# Designing a small binder for Trichinella major sperm protein

A tryptophan, with its broad aromatic ring, sits on a strand in the binding site of our target, major sperm protein from Trichinella. The starting design, a 63-residue minibinder, lays a helix across this ring and pairs the second of its two strands with a target strand. Every structure and outcome here comes from computation, with nothing measured.

Target sequence: MSMDANMEALKRITLPVKRIVLRSAAHYWIQLRVNNPTNLTIGFKAKSTLPKHLILYPKCGFLKPNSSLLIKLCFYRLLPSCVSNRKRDRLTMLFAVKPKRRSLRKDPELMWRGSSFPSVISRQCINIIYKQKEVTDNNFETNGTNFESASKLSEDKLPEDDTTSASVQQNQEQSDS

Starting binder sequence: MEEEESEEERRDRELFERLYREFLRRLREARRRGLELRVVRKEDENGDQVLEVFWVPIPLLEQ

Backbone model:
Amino acid sequence: MSMDANMEALKRITLPVKRIVLRSAAHYWIQLRVNNPTNLTIGFKAKSTLPKHLILYPKCGFLKPNSSLLIKLCFYRLLPSCVSNRKRDRLTMLFAVKPKRRSLRKDPELMWRGSSFPSVISRQCINIIYKQKEVTDNNFETNGTNFESASKLSEDKLPEDDTTSASVQQNQEQSDS
Amino acid sequence: MEEEESEEERRDRELFERLYREFLRRLREARRRGLELRVVRKEDENGDQVLEVFWVPIPLLEQ
Repeated sequence: MSMDANMEALKRITLPVKRIVLRSAAHYWIQLRVNNPTNLTIGFKAKSTLPKHLILYPKCGFLKPNSSLLIKLCFYRLLPSCVSNRKRDRLTMLFAVKPKRRSLRKDPELMWRGSSFPSVISRQCINIIYKQKEVTDNNFETNGTNFESASKLSEDKLPEDDTTSASVQQNQEQSDS
Repeated sequence: MEEEESEEERRDRELFERLYREFLRRLREARRRGLELRVVRKEDENGDQVLEVFWVPIPLLEQ
């Protein structure tokens, strides 16, 4: 199998969208289907520029020949103040033909480390765009809910003061010993 | 055996499950206020596929 044949196979594996547009700051759950139409087993690794706010699952693994996989995306705590400072956010997927190594069965991540890193890869990105809501007609009737008040918080782009403080509220009572 | 999952993978899965339950909670609250989450796939002027995610009012019985 030549390196040109591997690249041709990798070209057939694409992401379903090039951009994700988030119209408000909130929690979102979406799924992306990745198809492997080739006769090869394809390894993948997913990463993002916003690891605190975008949880990907699974982040790493294999696509069997002629199969598909759903990558789950959970956007978490994208507050208007956080998104006003963010630009060039993206989700990146790396794809490569799986090498014949038995250790990869137990730990797919090994494919992407150090000297094992594949020489032929396909790198595909989805840009993440934050739009506050004045792009289209706002004729929907919310009956004065707090939904509008949340979206108006992003009208004035603040400096990066909010972005430097990483106040995390994982401090729920999960202390269990 | 059943521990094929690394400790980092387990922590990611548990975080993901917790966030999913929080999302479901918020989805139910939004529904009580007449809102639903809409995910729309469309094509831009360059022919690229775009996913738009936004909240809309739940439509009345007009269909």

Each variant makes changes to the template, the best design so far, and is compared with it.

## The helix and the strand margins

Problem: What does Y20F, in the binder's helix, do to predicted binding?

Solution: The predicted effect is neutral, so the template stays. Both rings rest against target W29. The pose shifts, but the tyrosine hydroxyl appears dispensable here.

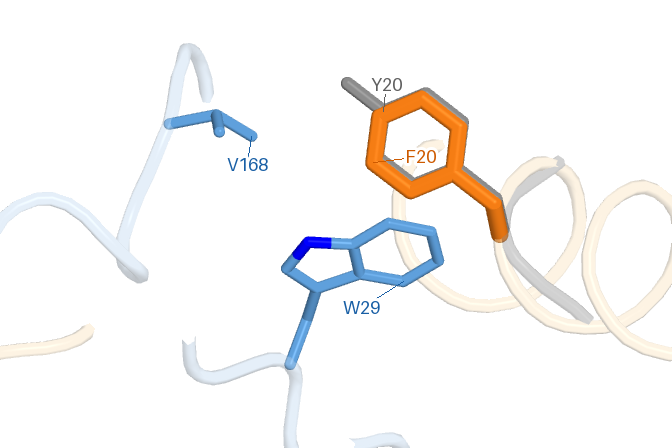
Y20F beside target W29 and V168, with the old side chain gray, the new one orange and target residues blue. Throughout, dashed lines are the polar contacts of just the one model drawn; only those that persist from model to model count as bonds in the text.

Problem: How does E22Y+Q49S+F54L, spanning the helix and second strand, compare?

Solution: It is level by the score and is not kept. Binder positions 22, 49 and 54 still touch target H27, V17 and R23, respectively. Binder S49 also retains the backbone hydrogen bond to target K18, which needs no particular side chain.

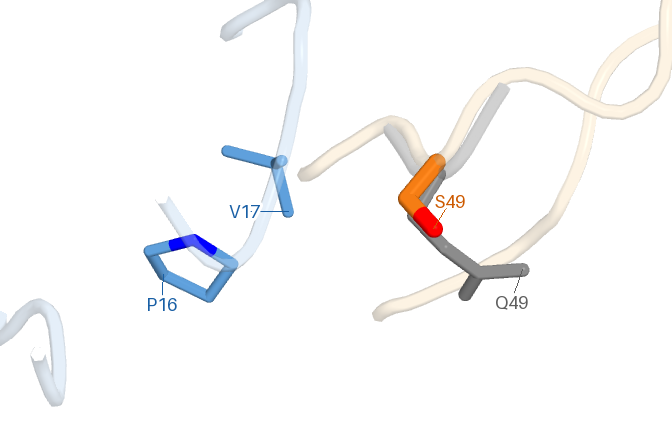
Q49S near target P16 and V17.

Problem: What about E4K+L35V+Q49W, in a loop and both strands?

Solution: These changes are expected neither to help nor to hurt. Binder positions 4 and 35 have little or no target contact. Bulky W49 meets target V17 and K18 just as glutamine does, suggesting room to spare. The template stands.

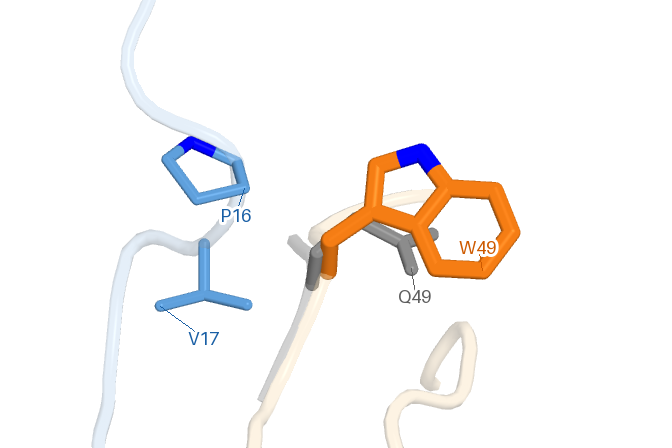
Q49W near target P16 and V17.

Problem: How does D12S+L19Y+D44Q, in the helix and first strand, fare?

Solution: Predicted binding is about the same, and nothing carries forward. Binder position 12 loses its salt bridge to target K59, while position 44 trades one with target R19 for a hydrogen bond. Binder Y19 keeps target I55 and Y76 but loses C74. Neither charge pair seems essential in this combination.

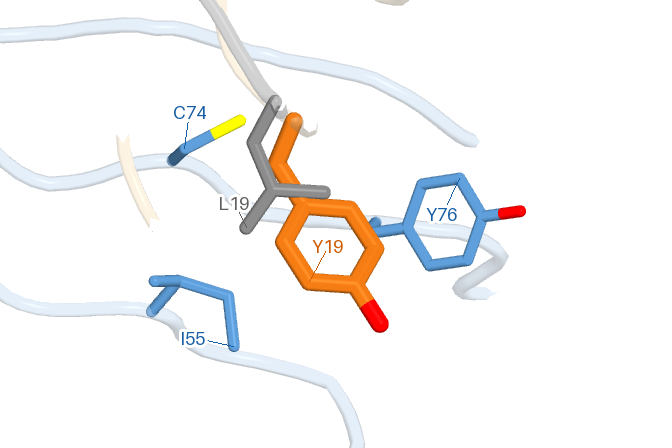
L19Y among target I55, C74 and Y76.

## The helix face and the paired strand

Problem: What follows from D12L+F16R+L37I, again in the helix and first strand?

Solution: The combination is computed to be unfavorable, with no reliable placement on the target. In the template, binder D12 pairs with target K59, L37 touches target Y28, and F16 nestles among target W29, I55, Y57, K72 and C74. Arginine may suit that largely nonpolar patch poorly, especially beside a lysine, but no change is isolated.

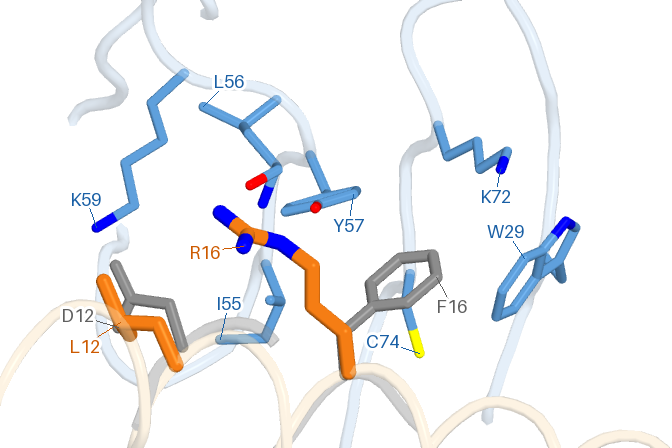
F16R and D12L laid onto the earlier pose, near target W29, I55, Y57 and K59.

Problem: What does V53D alone do in the second strand?

Solution: This variant is predicted to bind more weakly. Binder V53 forms backbone hydrogen bonds with target V21 and R23 and leans on L22 and Y28. Aspartate bonds to the target backbone at R23 and A25, but loses the L22 contact and the backbone-to-backbone pairing with R23. Shielding its charge from water probably costs more than the new bonds repay.

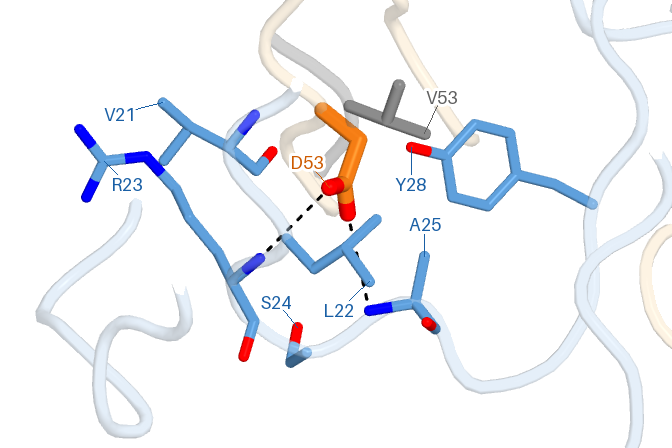
V53D among target V21, L22, R23, A25 and Y28.

Problem: How does the helix respond to R13D+L19W+Y20W?

Solution: The predicted effect is negative, and the binder's position becomes uncertain. The original residues touch target Y57, the I55, C74 and Y76 patch, and W29, respectively. Two tryptophans might crowd this face, or aspartate might cover Y57 poorly; the variant cannot separate these explanations.

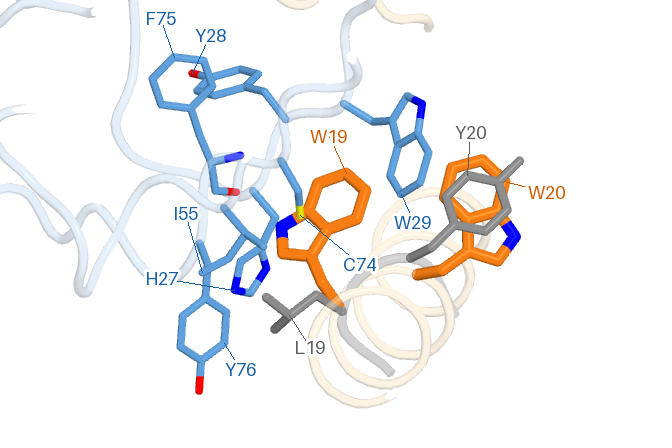
L19W and Y20W laid onto the earlier pose, near target W29, I55, C74 and Y76.

Problem: On the strands, what comes of R41D+D48E+F54M?

Solution: The result is computed to be neutral, leaving the template in place. Binder position 41 loses its hydrogen bond to the backbone of target P16 and only grazes V17. Binder E48 adds a salt bridge to target R19, and M54 still lies against target R23. Loss and gain may cancel, or both may be minor.

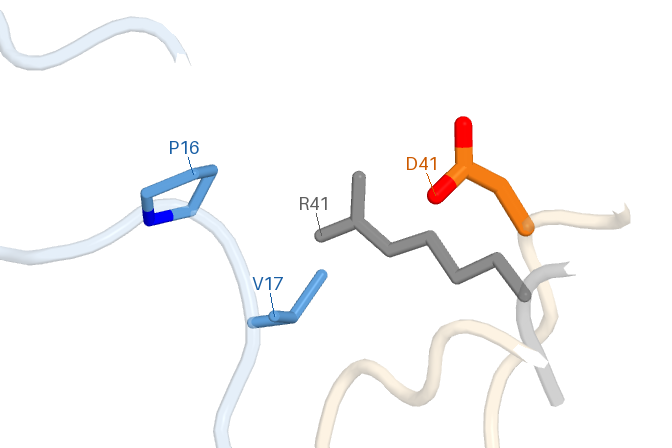
R41D near target P16 and V17.

Problem: And R41F+L51D+F54Q, also on the strands?

Solution: This set is expected to hurt greatly, and no dependable pose emerges. Binder positions 41 and 54, which meet target P16 and R23, have tolerated other changes. Suspicion therefore falls on binder L51, which covers target V17 and I20 while pairing with the backbone of R19 and V21. A charge could disrupt that nonpolar contact, though this is not tested alone.

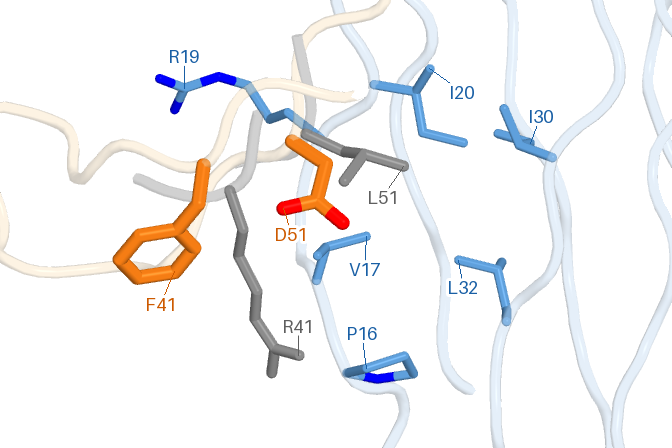
L51D and R41F laid onto the earlier pose, near target P16, V17, I20 and I30.

Problem: What happens with the opposite charge at binder position 53, V53R?

Solution: The variant is far inferior by the score and has no trustworthy pose. Valine's place against target L22 and Y28 probably cannot accommodate a long, charged chain. With aspartate also disfavored, the position appears to prefer something compact and nonpolar.

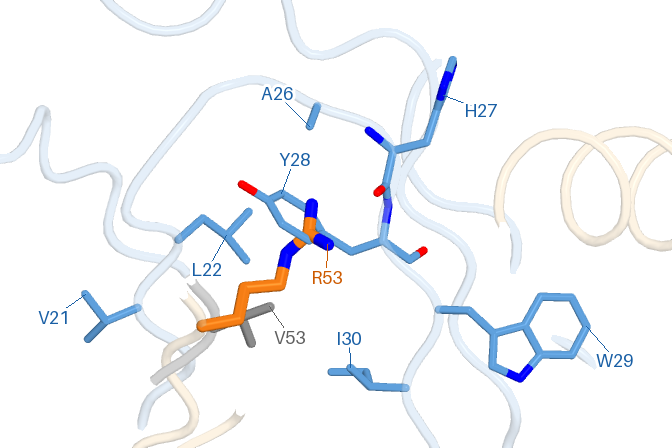
V53R laid onto the earlier pose, near target V21, L22, Y28 and I30.

## Around target H27, Y28 and W29

Problem: What does F16M do in the helix?

Solution: It is predicted to bind much more tightly and becomes the template. Methionine keeps phenylalanine's contacts with target W29, I55, Y57, K72 and C74 and adds L56. The pose shifts, and binder R41 leaves target P16. A flexible nonpolar chain may fit this patch better than a rigid ring, although the contacts alone hardly explain so large a gain.

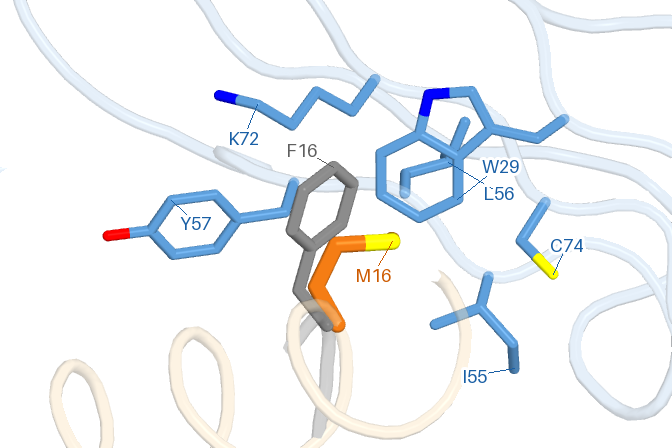
F16M among target W29, I55, L56, Y57, K72 and C74.

Problem: With M16 in place, how does R41Q+Q49E+V53A fare on the strands?

Solution: The predicted effect is negligible, so none is adopted. Binder Q41 gains a hydrogen bond to target P16, and E49 keeps glutamine's contacts. Binder A53 preserves the strand pairing and touches target Y28, but loses L22. Elsewhere, binder M16 loses target L56 and C74. Alanine seems tolerable where charges are not.

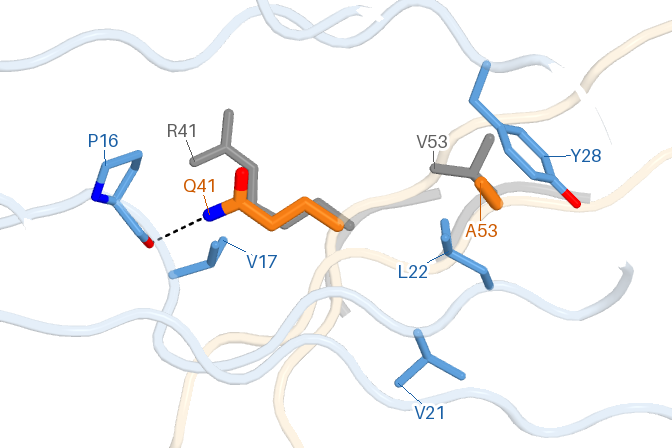
V53A and R41Q near target P16, V17, V21, L22 and Y28.

Problem: What if a helix change joins two of those, in R26L+Q49E+V53A?

Solution: The variant ties by the score and is set aside. Binder L26 gives up arginine's hydrogen bond to target H27 but still touches it, and reaches K157. Binder E49 and A53 behave as before. The lost bond appears to matter little in this setting.

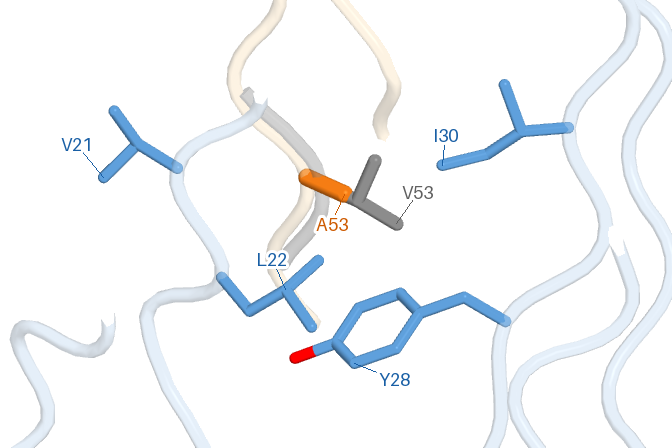
V53A near target V21, L22, Y28 and I30.

Problem: What is the effect of F23V in the helix?

Solution: This change is computed to be strongly unfavorable. Binder F23 spans target H27, Y28 and W29, whereas valine reaches only the first two. The large ring probably covers this aromatic stretch in a way a short, branched side chain cannot.

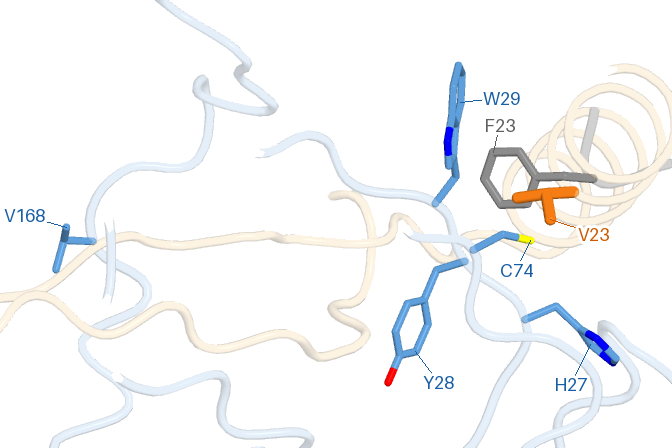
F23V beside target H27, Y28 and W29.

Problem: How does R26L+L37Y+V53A, across the helix and both strands, compare?

Solution: The combination is expected to help, and all three changes enter the template. Binder L26 touches target H27 and S154, while A53 meets target Y28 and now I30. Binder L37 touches target Y28 and V168; its tyrosine replacement rests on Y28 and W29 and hydrogen-bonds to the W29 backbone. Since R26L and V53A are neutral alongside Q49E, tyrosine is a plausible contributor, but it may depend on its partners.

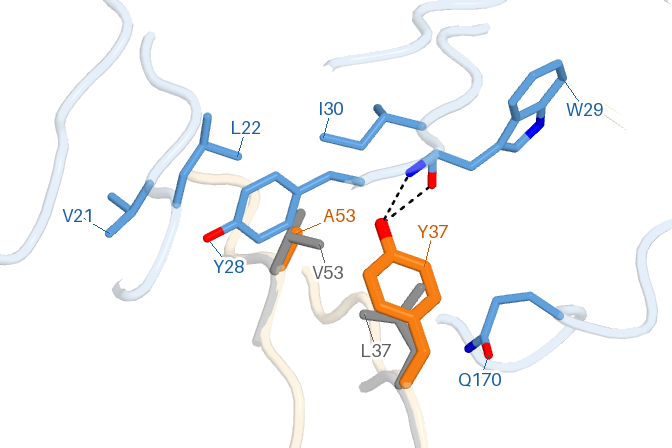
V53A and L37Y near target L22, Y28, W29 and I30.

## The strand margins and the tail

Problem: What does R41Q+Q49E+E62Q do to this template?

Solution: Predicted binding is essentially unchanged, and the template stays. Binder position 41 loses target P16 but keeps V17, E49 retains the backbone bond to target K18, and position 62 has no lasting contact either way. These outer positions again appear permissive.

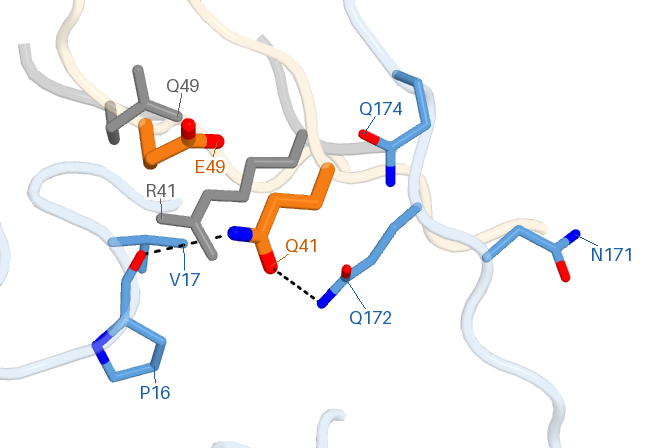
R41Q and Q49E near target P16, V17, Q172 and Q174.

## What the target wants

The best design carries F16M+R26L+L37Y+V53A. It is predicted to bind much more tightly than the start, with a confidently modelled interface.

Final binder sequence: MEEEESEEERRDRELMERLYREFLRLLREARRRGLEYRVVRKEDENGDQVLEAFWVPIPLLEQ

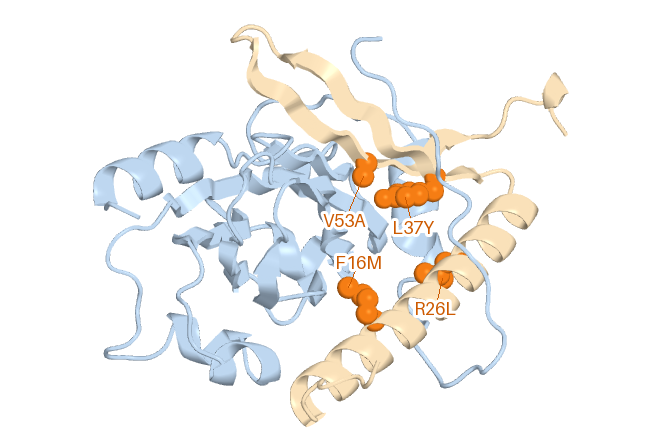
The final complex, with the target pale blue, the binder pale orange and side chains that differ from the start as orange spheres.

The predictions favor a binder that surrounds target Y28 and W29 with nonpolar side chains while pairing a strand with target K18 to R23. On the binder's helix, they favor methionine over phenylalanine at 16 and a large ring at 23, with either tyrosine or phenylalanine acceptable at 20. On its strands, they favor valine or alanine at 53 and probably leucine at 51. Tyrosine at 37 is favored in company with leucine at 26 and alanine at 53.

Binder positions 41, 49 and 54 accept varied side chains, and altering the outer salt bridges shows little predicted effect. The modelling argues against a charge at 53 and against shrinking F23 to valine. Less certainly, because they appear only in combinations, it also discourages arginine at 16, aspartate at 51 and paired tryptophans at 19 and 20.